Target, an AAA ATPase from Gammaproteobacteria: MKKILIIGNSGSGKSWLSEQLSRKLQLQEVNLDSIVWEPGGYNRKRSPEAIEDEIASLRTQHSWVIEGVFGALAEQLIPSADTLLFLDLEWSVCESSLHARGSESSKQLDVEQAEKNFSELLQWASEYSERESKSSWQFHQLLFNDFHGKKIRFATRSQVNSFVAETTC

Starting antibody Fv, with heavy (HC) and light (LC) chains each numbered sequentially: VH: QVQLVQSGAEVKKPGSSVKVSCKASGYNFFFDDIHWVRQAPGQGLEWMGIIDDLDDETYYNQRFKGRVTITADESTSTAYMELSSLRSEDTAVYYCARGTGLGTRIEYWGQGTLVTVSS VL: DIVMTQTPLSLSVTPGQPASISCRSSQSLVNSGGKTSLHWYLQKPGQSPQLLIYKVSNRFSGVPDRFSGSGSGTDFTLKISRVEAEDVGVYYCMQGRQRPYTFGQGTKLEIK

This is the structural model for those sequences.
């Protein structure tokens, strides 16, 4: 595994898994949120040209672990990936993770705006399996089904933990 | 408080184009879908298309086949719908509307923009 | 395309009496998450449409409890337990199961 792509809902543990694999396999770690958003939360999207340039740069690299919910960007990276990991956890697990993080992440913004942004994120994430966008369960499922390389779907945190424990350099 | 404010009424000649704007406020524009729906005089509602600003993805009703273009400008929180090659049957009130992350239910509607196509 | 068929297309009701509007889809509205993407809207005279009921039976914020929705699969019903003057307008069902999203023809509610 040298070019690992991780997909799944917000709160599914993509960032944790990415960090573990980056450390164990000595891979560059990339979060798709940092490619899409300007610094300062979910307030300003980067230009399409800037996003495209970053994705093109990643395609030229020899190794990485990339994670995100953005199925449109994931789709562009699929031809370069040798491994696709789908964190297909229950919403209740994702919801618990988001609530635990959300109360800590509001420190940068005025309190009213931070609470509104978090509420919108929770609602959007709760609708992952019901949306028809490319950042949805349906589209992530499509990417997974069509992927021809090494692929693993995870339904539980225990499965993810076991995978990490079994992963060796 | 969610608010969608559309551009004003327009009178157009057949064969021309119209571009209707929809400025969103009171929520984070990036987490919601923007739908466009039209209503001809005395008729029902017709869904035209959707933009998912988060993924920069659009979907158009095939009935409009290449005549409709939906875009968004994140810096101004404004969505646009352009309808080209206008015909008299395109005379309608055009609505923008906010969907939620469900991608399907429409919660809040703009005030509507009357587009009249006449010679 | 999923065809949405409403009955009746017009309804005249004495104030205080119940009203019932039927909506039928040409195919199941159950999505991959097990939810049913059927929504109801009211367009009052001279106004934009407003959401009444989402996912078959959930009342949207501020909608009076005299409005209720029911149904499953392909057959759905909107009920008004006691019609008031403010309920006049055109009622639409909408499916959100599959693009392009589609509306019923509308049911015009009038007061006798």
């Amino acid at each position: 595994m040298k070019k690992i792509l991780i997909i799944g809902n917000s709160g599914s543990g993509k960032s944790w898994l990415s960090e573990q694999l980056s450390r164990k396999l000595q891979l560059q770690e990339v979060n798709l949120d940092s490619i899409v958003w300007e610094p300062g939360g979910y307030n300003r999207k980067r230009s399409p040209e800037a996003i495209e340039d970053e994705i093109a740069s990643l395609r030229t690299q020899h190794s990485w672990v990339i994670e995100g919910v953005f199925g449109a960007l994931a789709e562009q990276l699929i031809p370069s990936a040798d491994t696709l990991l789908f964190l297909d956890l229950e919403w209740s697990v994702c919801e618990s993770s988001l609530h635990a993080r959300g109360s800590e992440s509001s420190k940068q913004l005025d309190v009213e705006q931070a609470e509104k942004n978090f509420s919108e994120l929770l609602q959007w994430a709760s609708e992952y399996s019901e949306r028809e966008s490319k950042s949805s369960w349906q589209f992530h499922q499509l990417l997974f089904n069509d992927f021809h390389g090494k692929k693993i779907r995870f339904a539980t945190r225990s499965q993810v933990n076991s995978f990490v424990a079994e992963t060796t350099c | 408080q969610v608010q969608l404010v559309q551009s004003g009424a327009e009178v157009k000649k057949p064969g021309s184009s119209v571009k209707v704007s929809c400025k969103a406020s009171g929520y984070n524009f990036f987490f919601d879908d923007i739908h466009w729906v039209r209503q001809a005089p005395g008729q029902g509602l017709e869904w035209m298309g959707i933009i998912d600003d988060l993924d920069d993805e659009t979907y158009y009703n095939q009935r409009f086949k290449g005549r409709v273009t939906i875009t968004a400008d994140e810096s101004t929180s404004t969505a646009y719908m352009e309808l080209s090659s206008l015909r008299s049957e395109d005379t309608a009130v055009y609505y923008c509307a906010r969907g939620t992350g469900l991608g399907t239910r429409i919660e809040y509607w703009g005030q509507g923009t009357l587009v009249t196509v006449s010679s | 395309d999923i065809v949405m068929t409403q009955t009746p297309l017009s309804l005249s009701v004495t104030p205080g009496q119940p009203a019932s509007i039927s909506c039928r889809s040409s195919q199941s509205l159950v999505n991959s998450g097990g939810k049913t993407s059927l929504h109801w809207y009211l367009q009052k005279p001279g106004q934009s449409p407003q959401l009444l009921i989402y996912k078959v039976s959930n009342r949207f914020s501020g909608v009076p409890d005299r409005f209720s929705g029911s149904g499953s699969g392909t057959d759905f019903t909107l009920k008004i337990s006691r019609v008031e003057a403010e309920d006049v307008g055109v009622y639409y069902c909408m499916q959100g199961r599959q693009r392009p999203y589609t509306f019923g023809q509308g049911t015009k509610l009038e007061i006798k």

All structures and binding effects described here were computed, not measured.

## Design 1: HC Leu102Ser

As a variant of the starting Fv, the first reference, HC Leu102Ser was predicted to be a stronger binder. In CDR-H3, leucine had rested against target Glu127 and Glu130. Serine stayed against Glu127 and hydrogen-bonded to it, suggesting that a small polar side chain suited this acidic stretch of helix. This design became the reference.

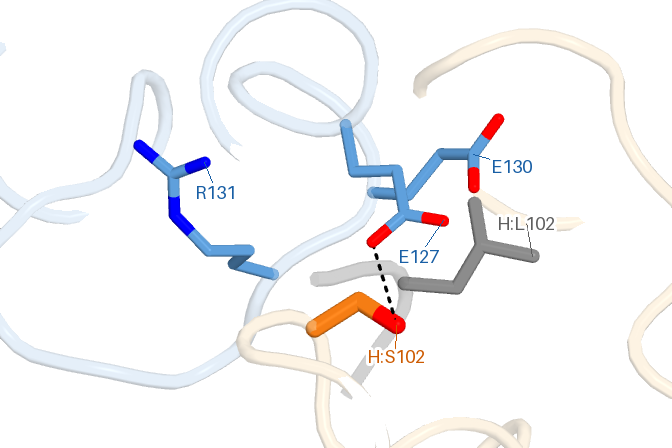
HC Leu102Ser, with the old side chain in gray, the new one in orange, and target Glu127, Glu130 and Arg131 in blue. Here and below, any dashes link polar atoms that lie close in one sampled model; a bond that most other predictions lack is treated as absent in the text.

## Design 2: HC Thr100Ala

HC Thr100Ala was expected to come out level with the reference if tested. The CDR-H3 threonine had only grazed target Glu127, and alanine made similarly marginal contact with Gln123 and Glu127. Elsewhere, HC Phe31 gained contact with target Glu120, and LC Ser32 with target Trp137, to no net effect. Threonine was retained.

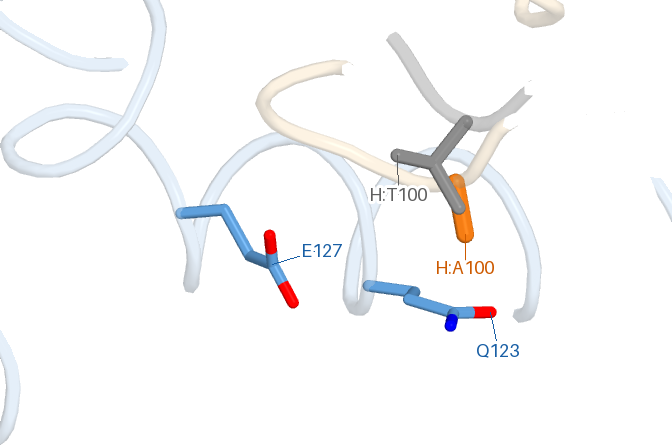
HC Thr100Ala beside target Gln123 and Glu127.

## Design 3: LC Lys55Tyr

Set against the reference, LC Lys55Tyr was indistinguishable in predicted binding. The CDR-L2 lysine had formed a salt bridge with target Glu130, whereas tyrosine only brushed Glu127 and Glu130. That bridge apparently added little, as can happen when water competes for both charges. The mutation was not kept.

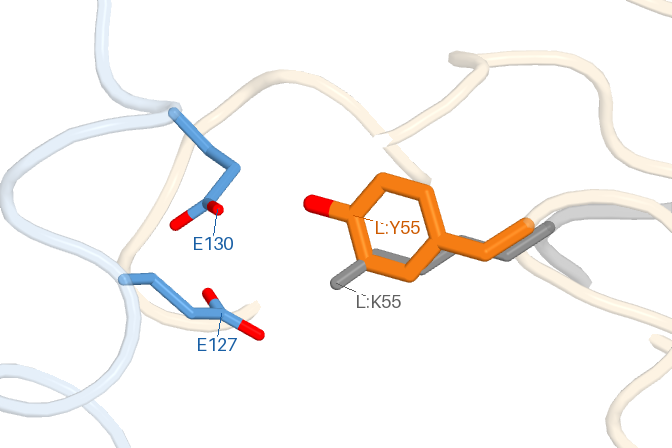
LC Lys55Tyr with target Glu127 and Glu130.

## Design 4: HC Glu57Leu

Placed in the reference, HC Glu57Leu shifted computed binding unfavorably. The CDR-H2 glutamate had both lain against target Lys134 and formed a salt bridge with it. Leucine preserved the packing but could not pair with the charge, which probably explained the loss. Glutamate stayed.

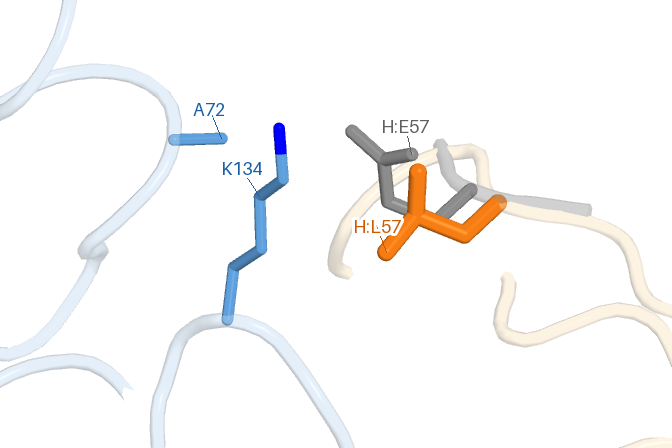
HC Glu57Leu near target Ala72 and Lys134.

## Design 5: HC Asp32Arg

With HC Asp32Arg, the binder was predicted to hold the target more firmly. The CDR-H1 aspartate had made no lasting contact. Arginine reached target Glu120 and Gln123, packing against both and hydrogen-bonding to the Glu120 backbone. Greater reach and the removal of a negative charge near an acidic helix may both have helped. In CDR-H2, HC Asp55 and Glu57 settled against target Ser133, while Asp55 lost its packing with Lys134 and its bond to the Ser135 backbone. This design became the reference.

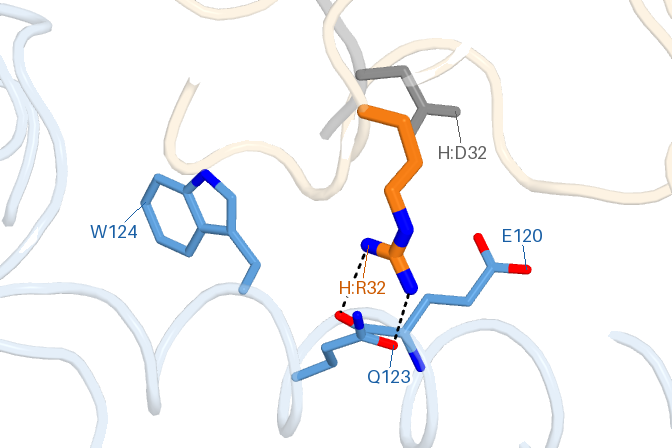
HC Asp32Arg with target Glu120, Gln123 and Trp124.

## Design 6: HC Arg32Glu

The prediction for HC Arg32Glu was a worse binder than the reference. Glutamate gave up arginine's contacts with target Glu120 and Gln123 and found no stable replacement. Although longer than the original aspartate, it also failed to engage the helix, consistent with repulsion from Glu120. Arginine was retained.

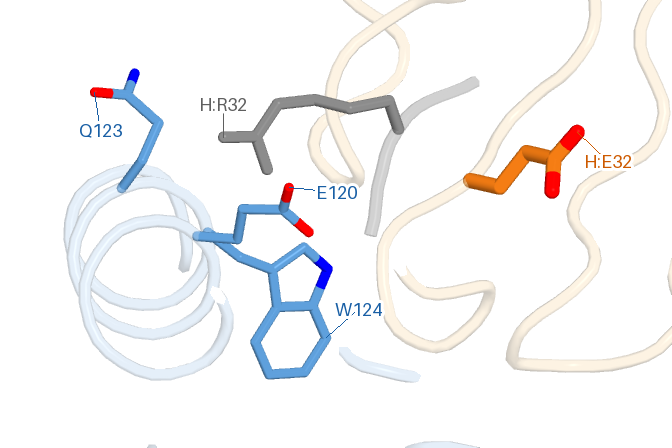
HC Arg32Glu beside target Glu120, Gln123 and Trp124.

## Design 7: HC Phe31Glu

The HC Phe31Glu variant was modelled as a weaker binder than the reference. The CDR-H1 ring had nestled among target Tyr42, Glu120, Leu121 and Trp124. Glutamate lost that packing and put a like charge near Glu120, so this largely hydrophobic patch seemed a poor home for an acid. HC Phe30 moved from target Trp37 onto the vacated patch, and HC Asn28 lost its hydrogen bonds to target Tyr42 and Asn117. The mutation was dropped.

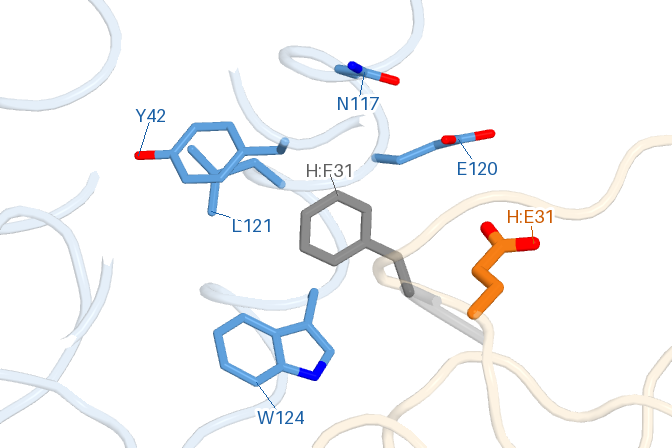
HC Phe31Glu among target Tyr42, Asn117, Glu120, Leu121 and Trp124.

## Design 8: HC Glu107Thr

If tested, HC Glu107Thr was expected to fall behind the reference. Neither side chain at this CDR-H3 position touched the target consistently. Farther away, HC Asp55 and Glu57 lost their packing with target Ser133, and Asp55 regained its bond to the Ser135 backbone. The contacts did not clearly explain the result, and glutamate was kept.

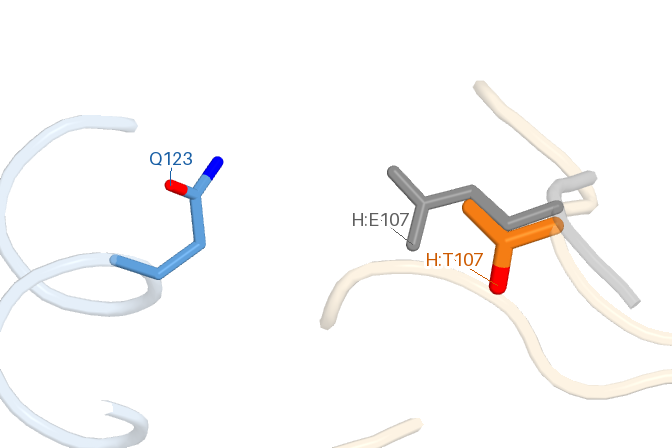
HC Glu107Thr with target Gln123.

## Design 9: HC Gly101Val

Compared with the reference, HC Gly101Val showed far inferior predicted binding. The CDR-H3 glycine had skimmed target Trp124, Glu127 and Arg131. Valine pressed against Gln123, Trp124 and Glu127, but Glu127 lost its hydrogen bond with HC Thr100 and its salt bridge with HC Arg105, and Gln123 no longer packed with HC Arg32. The branched side chain probably crowded a close fit at its neighbors' expense. Glycine stayed.

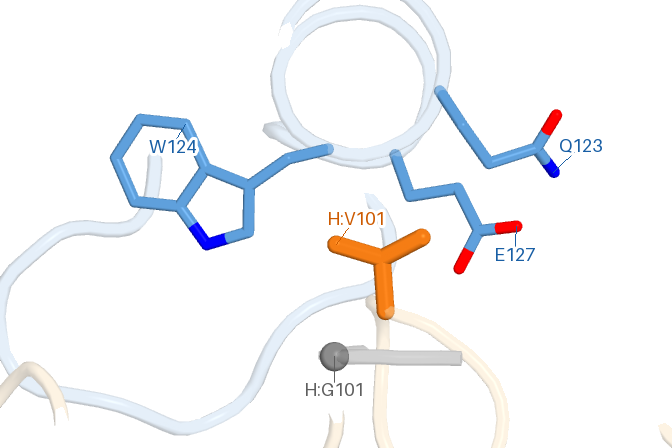
HC Gly101Val beside target Gln123, Trp124 and Glu127.

## Design 10: HC Ser102Arg

Introducing HC Ser102Arg into the reference moved predicted binding in an unfavorable direction. Arginine replaced serine's hydrogen bond to target Glu127 with a salt bridge and also lay against Glu130. However, HC Arg105 lost its own bridge to Glu127, so the arginines may have competed for one partner. Together with the leucine result, this suggested that small size mattered here. Serine was retained.

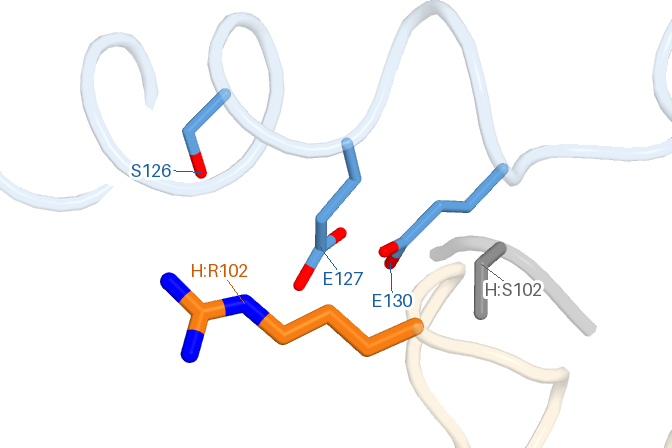
HC Ser102Arg, with the old binder overlaid on the new pose, near target Ser126, Glu127 and Glu130.

## Design 11: LC Arg99Gly

With LC Arg99Gly, the modelled binder held the target less firmly. The CDR-L3 arginine had packed and formed a salt bridge with target Glu132, and glycine could do neither. New bridges from HC Arg32 to target Glu127 and from HC Glu57 to target Lys134 apparently did not compensate, and some packing with Gln123 and Ser133 was also lost. The reference was unchanged.

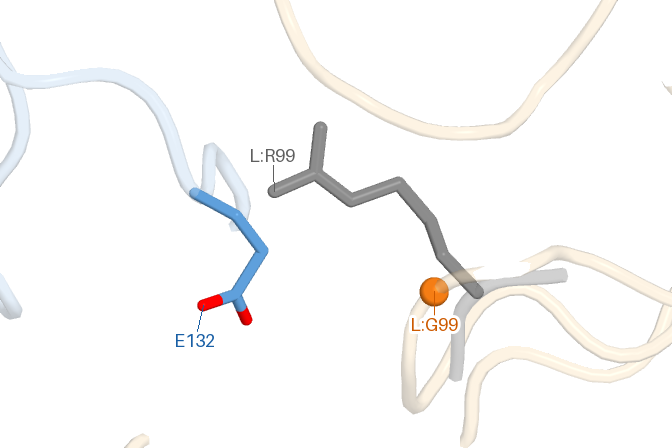
LC Arg99Gly with target Glu132.

## Design 12: HC Asp52Tyr

As a variant of the reference, HC Asp52Tyr was predicted to be a far stronger binder. The CDR-H2 aspartate had scarcely reached target Ser133, whereas tyrosine lay against both Glu132 and Ser133. The mutation plausibly filled space along this loop while removing a negative charge near Glu132. In addition, HC Ser102 formed a backbone-to-backbone hydrogen bond with Glu132, HC Phe30 met target Asn43, and HC Glu74 bridged to target Lys45. This design became the reference.

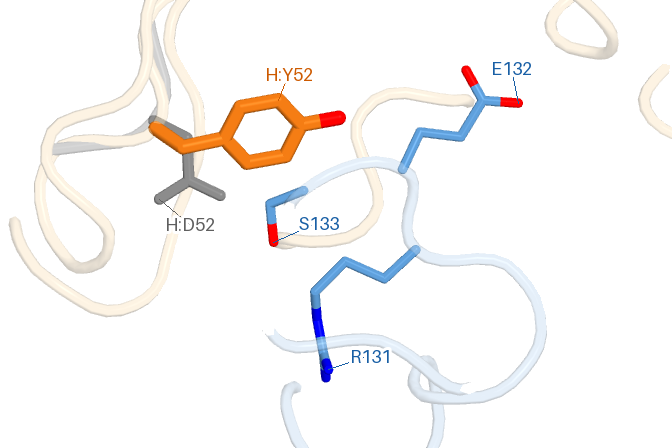
HC Asp52Tyr beside target Arg131, Glu132 and Ser133.

## Design 13: HC Asp55Tyr

HC Asp55Tyr was expected to come out far behind the reference in a test. The CDR-H2 aspartate had hydrogen-bonded to target Ser133 and Ser135. Tyrosine exchanged those bonds for one to Trp124 and packed with Phe70, Trp124 and both serines, while HC Tyr52 lost contact with target Glu132. A compact carboxylate seemed to suit the serines much better than broad aromatic contact. Aspartate stayed.

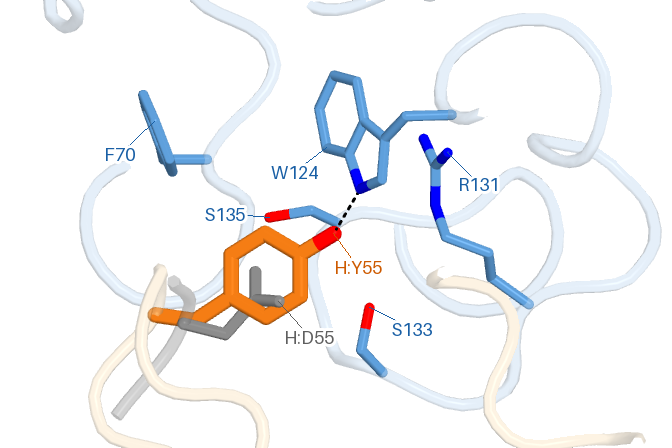
HC Asp55Tyr among target Phe70, Trp124, Arg131, Ser133 and Ser135.

## Design 14: HC Phe30Leu

When HC Phe30Leu was set against the reference, their computed binding could not be told apart. Leucine kept the CDR-H1 contacts with target Trp37, Arg44 and Lys45 but not Asn43, so an aliphatic side chain appeared sufficient. Among other shifts, HC Phe31 reached Trp37, and HC Asp53 replaced HC Glu74 in a salt bridge with Lys45. Phenylalanine was retained.

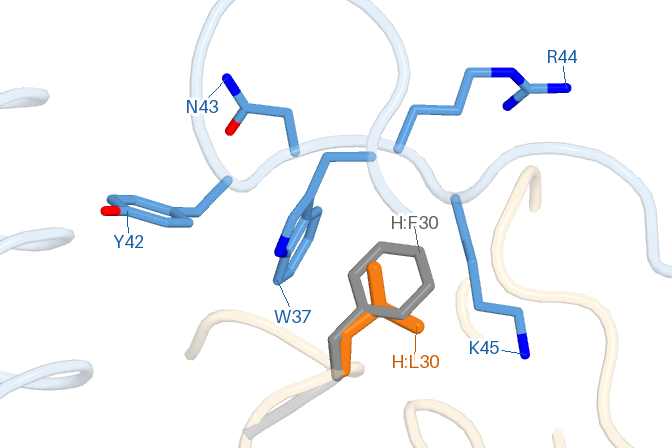
HC Phe30Leu with target Trp37, Tyr42, Asn43, Arg44 and Lys45.

## Design 15: HC Arg32Lys

Placed in the reference, HC Arg32Lys left predicted binding where it was. In this reference, arginine had packed against target Gln123 and hydrogen-bonded to it. Lysine lost the packing but kept the bond and the positive charge, which was apparently enough. The mutation was not carried forward.

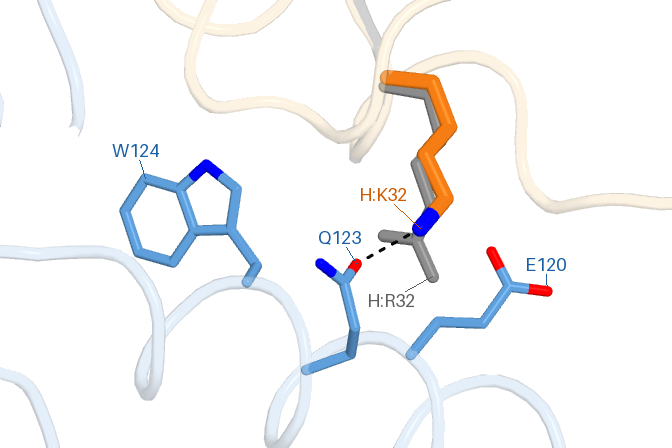
HC Arg32Lys near target Glu120, Gln123 and Trp124.

## Design 16: HC Arg32Tyr

With HC Arg32Tyr, the binder was predicted to hold the target just as firmly. Tyrosine moved the packing and hydrogen bond from target Gln123 to Glu120, and HC Arg105 lost its bridge to target Glu127. Positive charge thus seemed optional at position 32, provided a non-acidic side chain could reach the helix and bond to it. Arginine stayed.

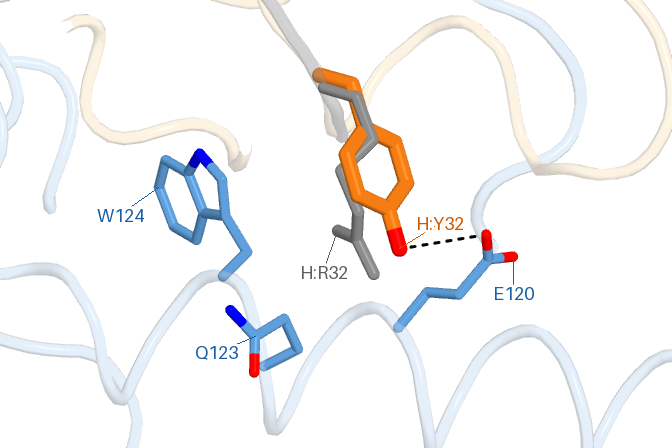
HC Arg32Tyr beside target Glu120, Gln123 and Trp124.

## Overall best design

Design 12 ranked best, carrying HC Leu102Ser, Asp32Arg and Asp52Tyr, and was predicted to bind far better than the starting Fv.

Its sequence: VH: QVQLVQSGAEVKKPGSSVKVSCKASGYNFFFRDIHWVRQAPGQGLEWMGIIYDLDDETYYNQRFKGRVTITADESTSTAYMELSSLRSEDTAVYYCARGTGSGTRIEYWGQGTLVTVSS VL: DIVMTQTPLSLSVTPGQPASISCRSSQSLVNSGGKTSLHWYLQKPGQSPQLLIYKVSNRFSGVPDRFSGSGSGTDFTLKISRVEAEDVGVYYCMQGRQRPYTFGQGTKLEIK

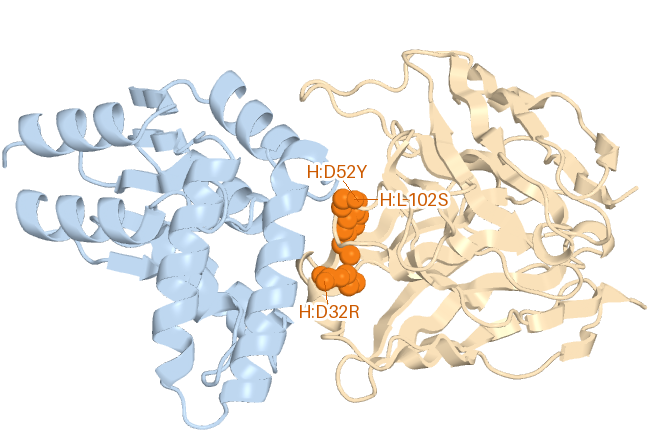
The whole final complex, with the target in pale blue, the binder in pale orange, and side chains that differ from the start as orange spheres.

## What the predictions favored

On the target's hydrophobic patch, the predictions favored nonpolar side chains: phenylalanine at HC 31 against Leu121 and Trp124, and phenylalanine or leucine at HC 30 against Trp37. HC Leu54 also packed there but was never varied. Along the acidic helix, they favored a long hydrogen-bond donor at HC 32 (arginine, lysine or tyrosine), glycine at HC 101 and a small polar residue at HC 102. The target's Glu132 to Ser135 loop was best served by tyrosine at HC 52, aspartate at HC 55, glutamate at HC 57 and arginine at LC 99. HC 100 and LC 55 tolerated the substitutions tried.

The predictions argued against acids at HC 31, 32 and 52, and against removing the charge at HC 57, LC 99 or, for unclear reasons, HC 107. They also disfavored bulk at HC 55, 101 and 102, where larger side chains touched more of the target but displaced existing hydrogen bonds or salt bridges.